Student: Which surface does this minibinder cover on its target, an EthD domain-containing protein from Alphaproteobacteria?

The target sequence is: MPAAFFIVRATVTDPAKRAAFDAWYSREHVPDAVKSFGATRAWRYWSLTEPSLHHAMYQFPDQDALDRAMSGPHLDRLIADFNRDWPDETRTREMLVLAEEFVP

The starting binder is: MYKVTEKQKEALKEIVEVIAELGTDGVPSEGLQIVLRSMFRRHFPKATKEDLEEVVFEALVEAAKELGYDLKISLKDGKFEVSIKPLPQ

Backbone model:
Amino acid sequence: MPAAFFIVRATVTDPAKRAAFDAWYSREHVPDAVKSFGATRAWRYWSLTEPSLHHAMYQFPDQDALDRAMSGPHLDRLIADFNRDWPDETRTREMLVLAEEFVP
Amino acid sequence: MYKVTEKQKEALKEIVEVIAELGTDGVPSEGLQIVLRSMFRRHFPKATKEDLEEVVFEALVEAAKELGYDLKISLKDGKFEVSIKPLPQ
Repeated sequence: MPAAFFIVRATVTDPAKRAAFDAWYSREHVPDAVKSFGATRAWRYWSLTEPSLHHAMYQFPDQDALDRAMSGPHLDRLIADFNRDWPDETRTREMLVLAEEFVP
Repeated sequence: MYKVTEKQKEALKEIVEVIAELGTDGVPSEGLQIVLRSMFRRHFPKATKEDLEEVVFEALVEAAKELGYDLKISLKDGKFEVSIKPLPQ
């Protein structure tokens, strides 16, 4: 079964907040989300073309694991935690299934 | 009496590192306030305000000394007031 991914994109419009947002996501939010979702790996990115844009990406063994994580109680809690701490920062979400992995 | 666990002591070292990384000269930025609130809430969920001020902050100052920092911290009107600088050699 192919790997599946959950992506959260956050917009941090105020540049003065980005260093703290970066630290919070790294030290608080990603560790909690990985543990709570049962993700196998995670990555974080700052966009090179849209400096306000942050991505978090969580990998799951397959779509069933992703679906269980998204339908469980932890997603709503993690959203509430984000909204409490970062009320001005908006987000979009995406779910992906791996179509192909090319290793050169 | 509130007691700081070994796991919580490791979290205090992380908190010192965040304060040192983001920096402050007294009243932390809005972002640092958010990070500190989040970290204290997660790692010390049962600590009252008095537990933080009387026990946890003292442990934070000691963790900072172990990492080579002179850290001062207090709560004023629900906000952290924090300063940090390297200890002299």

Tutor: It covers a mostly helical patch where alanines and tryptophans lie among charged side chains. The structures and every change in binding we discuss are computed from predicted interfaces, and none is measured.

From the binder's first helix, L22 rests on target A19 and A20, while E17, V18 and E21 gather around target R27. From its second helix, I34 lies against target D85 and W86, V35 covers target A20 and W24, and S38, M39 and R42 meet target E28. Substitutions are always in the binder, and each design is built on and compared with the incumbent, the best design so far.

Student: What happens with L22->I + I34->L + S38->G? Besides those contacts of L22 and I34, S38 hydrogen-bonds to target W24 and E28.

Tutor: The calculation strongly disfavors it, and no reliable bound arrangement emerges. Glycine lacks serine's hydroxyl and tends to loosen helices, which could explain the loss, although the two reshaped hydrophobic side chains may contribute.

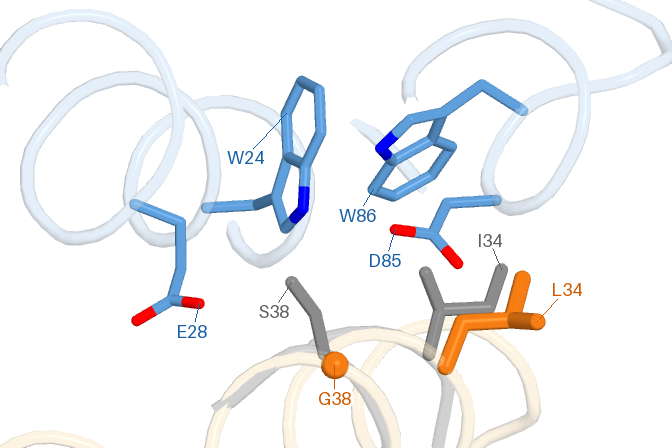
Binder I34->L and S38->G are laid onto the earlier pose near target W24, E28, D85 and W86, with old side chains gray, new ones orange and target residues blue. Here and below, any dashes link polar atoms that lie close in one sampled model; the description keeps to bonds found in a majority of the models.

Student: How about V16->A + L32->I? V16 makes no lasting contact, and L32 only grazes target A20.

Tutor: By the model, it is about as likely to bind, so the starting design stays. I32 still grazes target A20, and the new alanine has no steady partner, suggesting some tolerance at these positions.

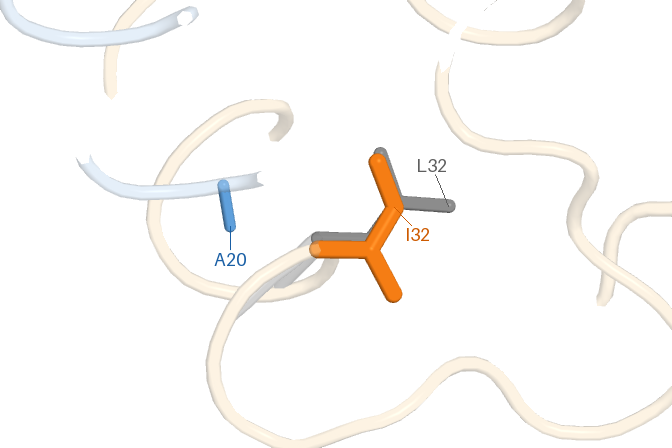
Binder L32->I is shown beside target A20.

Student: And E14->D + E30->M? E14 brushes target R27, and E30 forms a salt bridge with target K17.

Tutor: That pair is computed to be very unfavorable, and the binder's placement becomes uncertain. Methionine cannot form the salt bridge, and aspartate keeps the charge but shortens its reach. Either could be responsible.

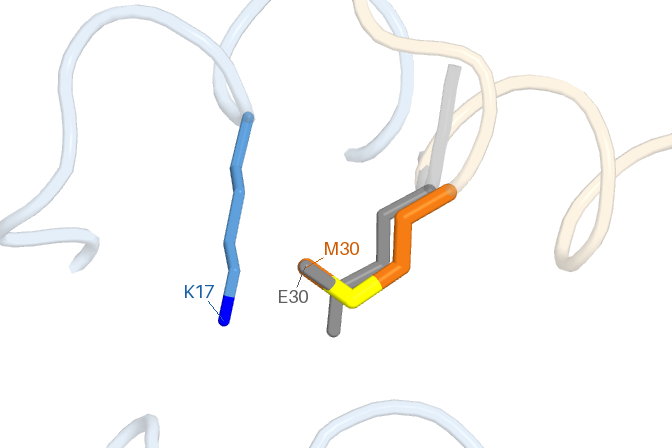
Binder E30->M appears with target K17.

Student: E14->S + E21->I + E30->L changes the same two glutamates, plus E21, which pairs with target R27 and lies near the like-charged target D22. How does it fare?

Tutor: It is much less likely to bind, by the model, with no dependable pose. Removing three acidic side chains plausibly weakens attraction to the target's basic residues.

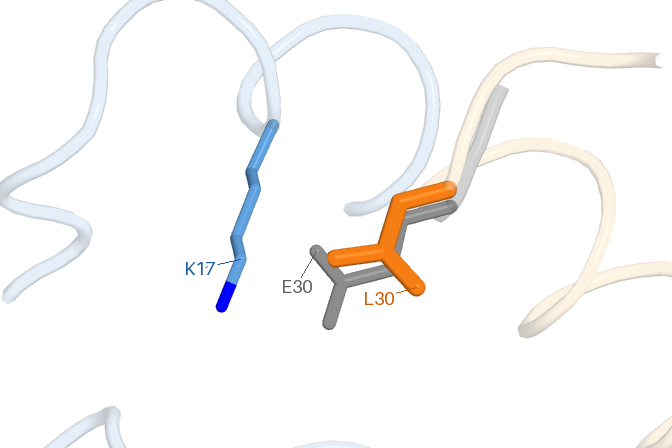
Binder E30->L is drawn next to target K17.

Student: What about G31->A + Q33->N + D70->E? G31, in the second helix, just reaches target A20, and the other two have no steady contact.

Tutor: The calculation favors this design, and it becomes the incumbent. A31 still only brushes target A20, but binder loop residue P28 now rests on target A16. Meanwhile, E30 loses its bridge to target K17, and R41 loses its bridge to target D85 and its packing against target R84. Alanine may steady the helix better than glycine, though its effect is not isolated.

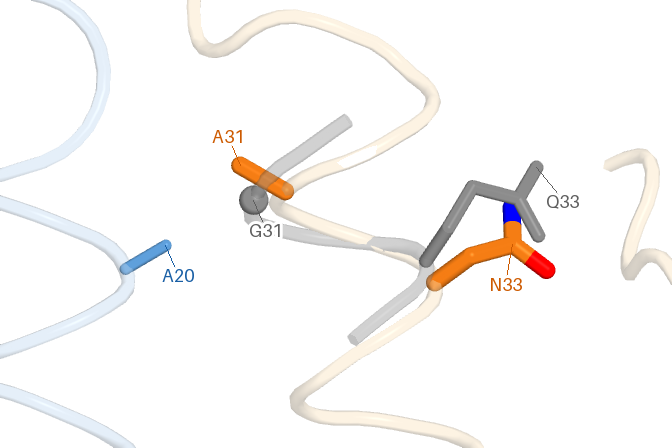
Binder G31->A and Q33->N are shown with target A20.

Student: What does E14->S + L22->I do? E14 lightly touches target R27, and L22 now spans target A19, A20 and A23.

Tutor: It is heavily disfavored by the calculation, leaving no trustworthy pose. Isoleucine branches close to the backbone and may fit the alanine patch less well than leucine, but the lost glutamate is another candidate.

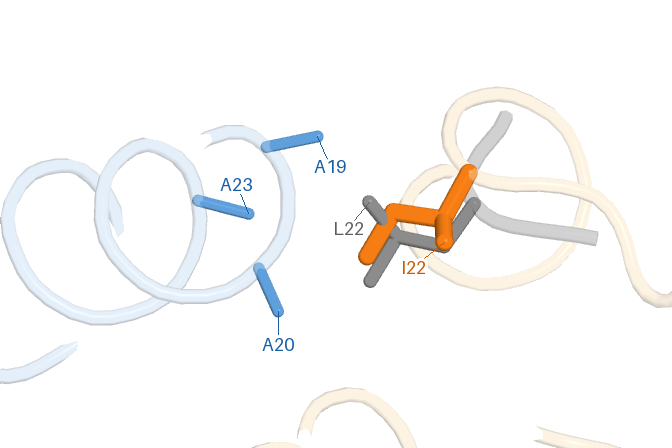
Binder L22->I is shown against target A19, A20 and A23.

Student: In F57->L + K72->E, F57 belongs to the third helix and K72 to a strand, and neither keeps contact with the target. What is the result?

Tutor: The design is more likely to bind, by the model, and both substitutions carry forward. Neither new residue holds a target contact, and binder E17 loses its salt bridge with target R27, so the contacts do not explain the gain.

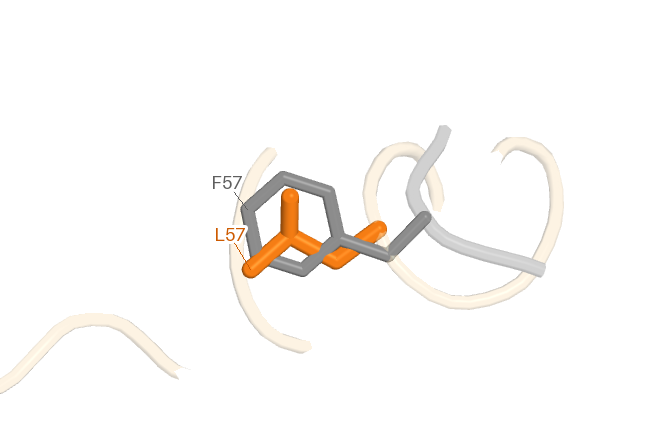
Binder F57->L is shown with no target residue close enough to draw.

Student: How does L22->S + M39->F compare? L22 covers the target's alanine patch, and M39 leans on target E28.

Tutor: It is computed to be far less favorable, and the binder cannot be placed with confidence. Small, polar serine would probably leave the alanines poorly covered, while a rigid ring may fit less easily than flexible methionine.

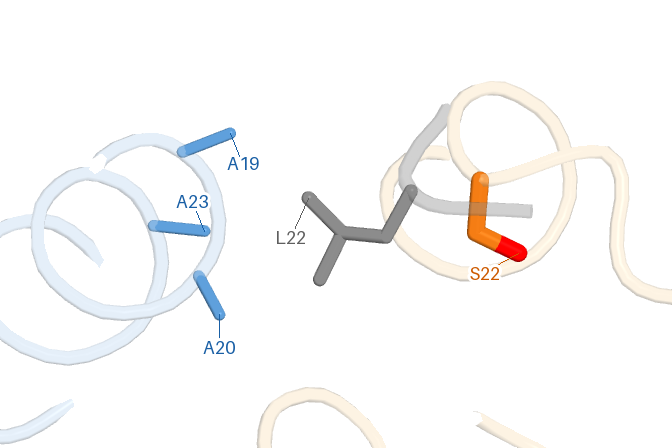
Binder L22->S appears beside target A19, A20 and A23.

Student: And L22->F + A31->K + S38->N? L22 sits on those alanines, A31 skims target K17 and A20, and S38 bonds to target W24 and E28.

Tutor: The model makes binding much less likely and settles on no clear pose. Each substitution could contribute: phenylalanine adds bulk, lysine brings positive charge near target K17, and asparagine alters the hydrogen-bond geometry.

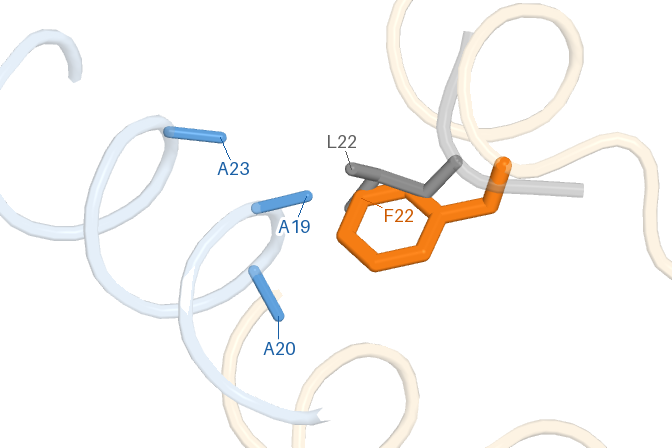
Binder L22->F is overlaid on the earlier pose at target A19, A20 and A23.

Student: What of E17->V + L22->F + R41->K? E17 now only grazes target R27, L22 covers the alanines, and R41 again bridges to target D85, near the positive target R84.

Tutor: This is strongly disfavored by the calculation, with no dependable new contacts to inspect. The ring may be too large for the patch, and lysine may not reproduce the pairing of arginine's broad charged group. Valine also suits helices less well.

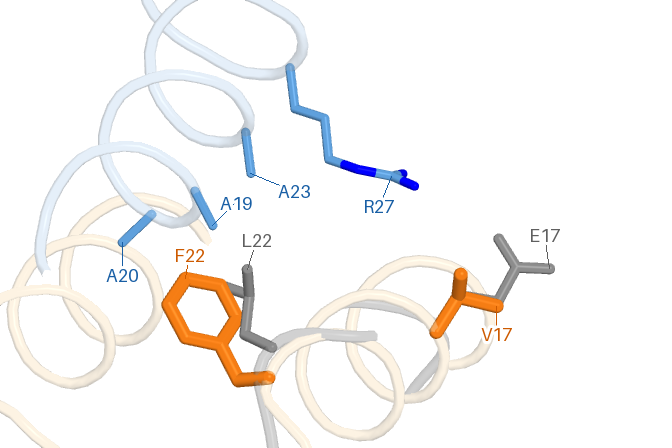
Binder L22->F and E17->V are laid onto the earlier pose with target A19, A20, A23 and R27.

Student: Take E14->D + R42->Y. Here E14 lies against target R27 and forms a salt bridge with it. R42 hydrogen-bonds to that residue's backbone, and both touches and pairs with target E28.

Tutor: The computed outcome is very unfavorable, and the pose is unresolved. Tyrosine cannot supply the positive charge that complements target E28, and aspartate may fall short of target R27.

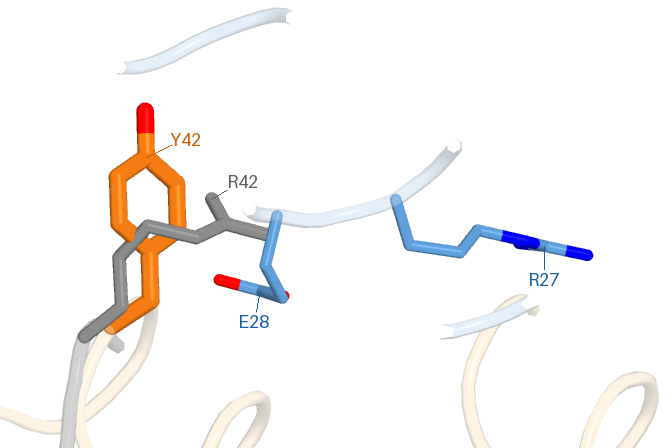
Binder R42->Y is shown with target R27 and E28.

Student: What follows from M39->A + R41->K + R42->G? M39 and R42 meet target E28, R42 also holds the backbone of target R27, and R41 pairs with target D85.

Tutor: Binding becomes far less likely, by the model, and no convincing complex forms. Alanine and glycine remove much of what surrounds target E28, a plausible cause, though the lysine may share the blame.

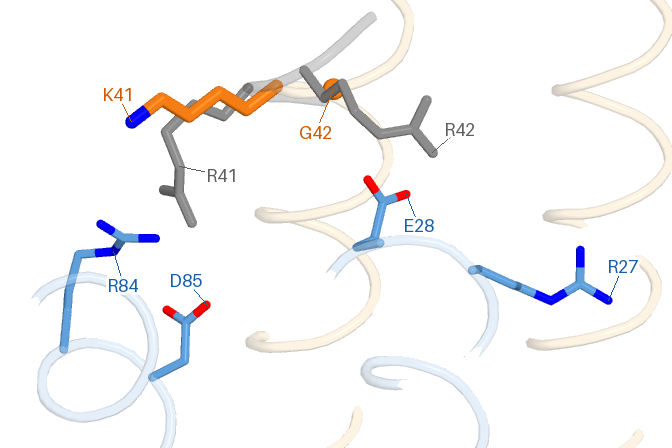
Binder R41->K and R42->G appear with target R27, E28, R84 and D85.

Student: How about A31->F + V35->L? A31 is in faint contact with target K17 and A20, and V35 covers target A20 and W24.

Tutor: The calculation is about neutral, so the incumbent stays. F31 lies on target A16 and K17, L35 reaches target A23 and W24, and binder L22 loses its packing on target A20. The gains and losses may cancel.

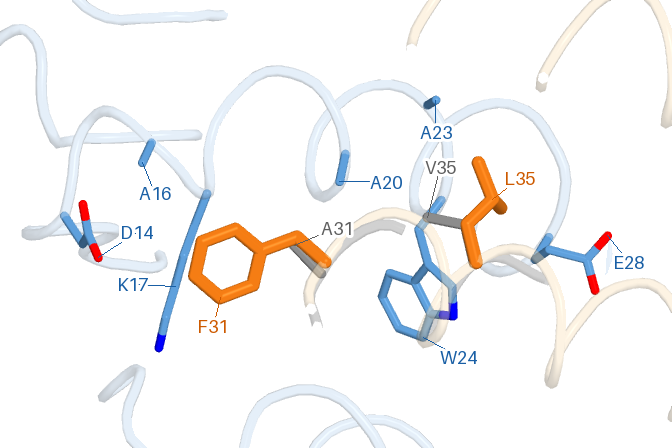
Binder V35->L and A31->F are shown among target D14, A16, K17, A20, A23, W24 and E28.

Student: And D25->Q + L32->I? D25, in the first helix, brushes target A19, while L32 currently has no steady contact.

Tutor: This design is computed to be favorable and takes over as incumbent. Q25 and I32 touch the target no more than their predecessors. Binder E17 regains its bridge to target R27, and R42 loses packing against target E28 while keeping the salt bridge. The benefit may be indirect, and neither substitution is tested alone.

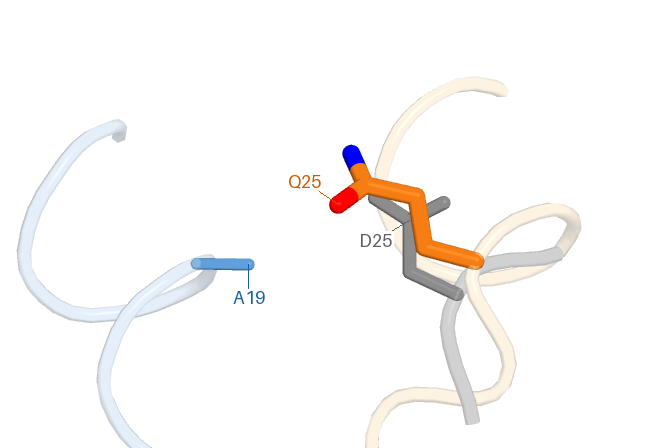
Binder D25->Q is drawn beside target A19.

Student: What about E21->I + M39->F? E21 now only skims target R27, and M39 rests against target E28.

Tutor: The calculation disfavors it by a wide margin. F39 still meets target E28, I21 has no steady partner, and binder H43 gains a hydrogen bond to target E28. However, S38 loses its own bond to that glutamate, V35 comes off target W24, and E17 loses its bridge to target R27. The ring may be displacing its neighbors.

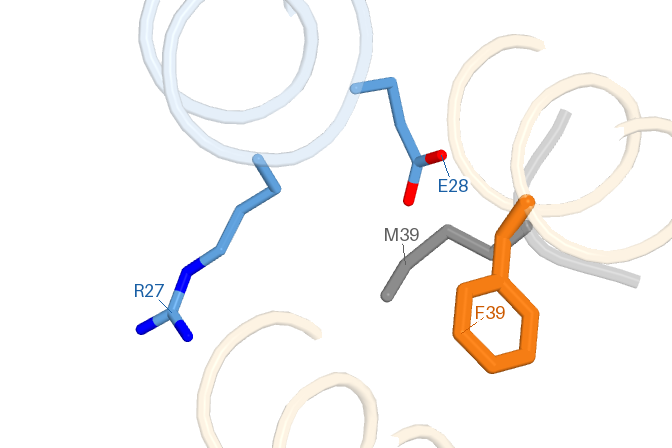
Binder M39->F is shown near target R27 and E28.

Student: How does E14->Q + S38->V + R41->K do? E14 pairs with target R27, S38 bonds to target W24 and E28, and R41 lies along target R84 while bridging to target D85.

Tutor: It is much less likely to bind, by the model, and lacks a reliable pose. Valine has no hydroxyl and glutamine no charge, so several polar contacts probably suffer together.

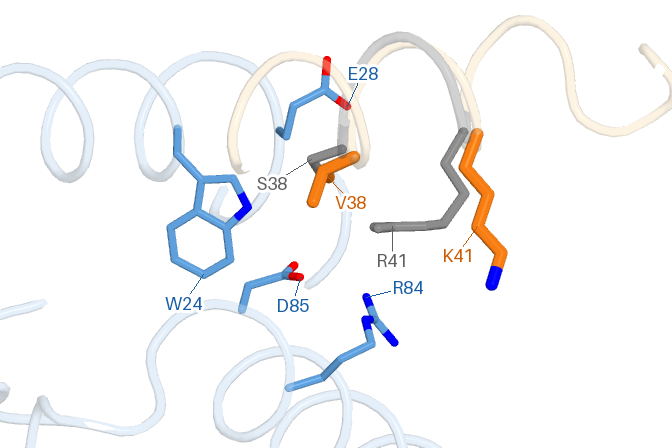
Binder S38->V and R41->K appear with target W24, E28, R84 and D85.

Student: Starting from those same contacts of S38 and R41, what does S38->R + R41->E give?

Tutor: It is disfavored by the calculation. R38 lies against target W24, E28, H29 and D81, hydrogen-bonds to target H29, and bridges to target D32 and D81. E41 pairs with target R84. Yet R38 also approaches target R84, and E41 approaches target D81. Those like-charge encounters, with the loss of serine's bonds, may outweigh the additions.

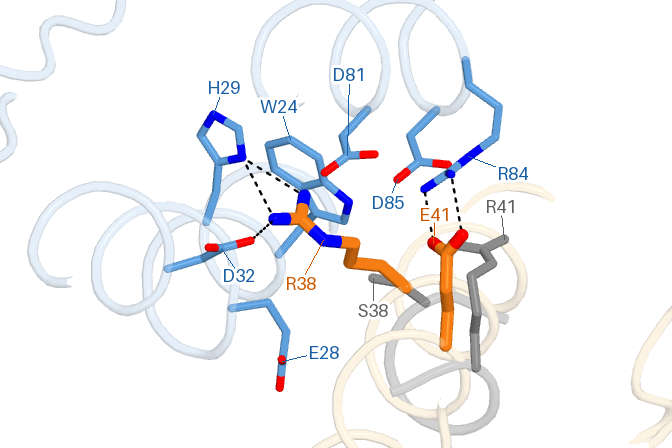
Binder S38->R and R41->E are shown with target W24, E28, H29, D32, D81, R84 and D85.

Student: And E17->Q + S38->T? E17 forms a salt bridge with target R27, and S38 has its bonds to target W24 and E28.

Tutor: That is computed to be strongly unfavorable. Q17 only grazes target R27. T38 hydrogen-bonds to target W24 and D85, and touches target E28 without bonding to it. Binder E21, R42 and H43 gain polar contacts, but these apparently do not make up for the lost bridge and redirected hydroxyl.

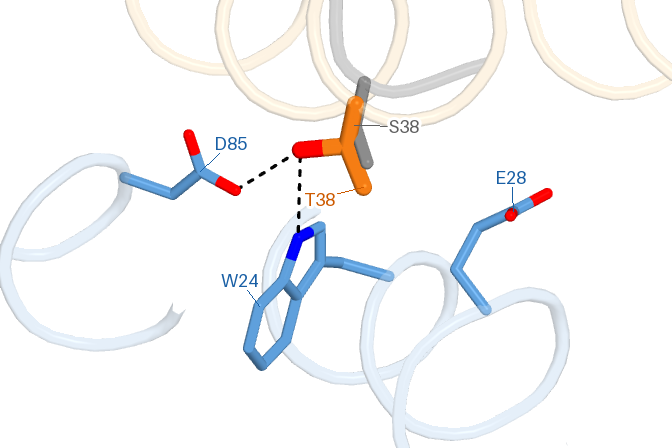
Binder S38->T is drawn with target W24, E28 and D85.

Student: What happens with L22->M + A31->R + R42->V? L22 covers the alanine patch, A31 now rests on target K17, and R42 holds target E28 and the backbone of target R27.

Tutor: By the model, binding is far less likely, with no well-defined pose. Arginine may repel target K17, valine cannot make R42's polar contacts, and methionine may fit the patch differently.

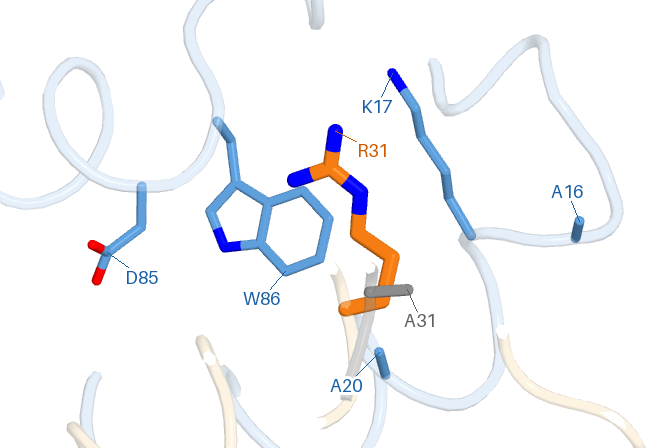
Binder A31->R appears among target A16, K17, A20, D85 and W86.

Student: Which design comes out best overall?

Tutor: It is the one carrying D25->Q + G31->A + L32->I + Q33->N + F57->L + D70->E + K72->E. The calculation greatly favors it over the start, and its interface is predicted with confidence.

Its sequence is: MYKVTEKQKEALKEIVEVIAELGTQGVPSEAINIVLRSMFRRHFPKATKEDLEEVVLEALVEAAKELGYELEISLKDGKFEVSIKPLPQ

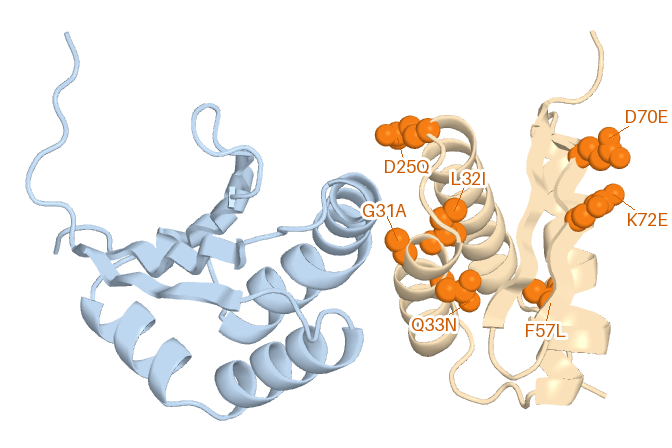
The whole final complex is shown with the target pale blue, the binder pale orange and the side chains that differ from the start as orange spheres.

Student: So what does this target want from a binder?

Tutor: The predictions favor keeping the central contacts and making changes at the rim or away from the interface. Since the substitutions come in groups, preferences at single positions are inferences.

For nonpolar contacts, they favor leucine at binder position 22 over target A19, A20 and A23, aliphatic side chains at 34 and 35 against target W86 and W24 respectively, and methionine at 39. For polar contacts, they favor a small serine at 38 bonding to target W24 and E28, glutamates at 14 and 17 alongside V18 around target R27, and arginines at 41 and 42 for target D85 and E28. Position 31 accepts alanine, and phenylalanine when paired with L35.

The computed results argue against positive charge at binder position 31 beside target K17, against removing the charged partners of target R27 and E28, and against replacing binder L22 or S38, even with close chemical relatives.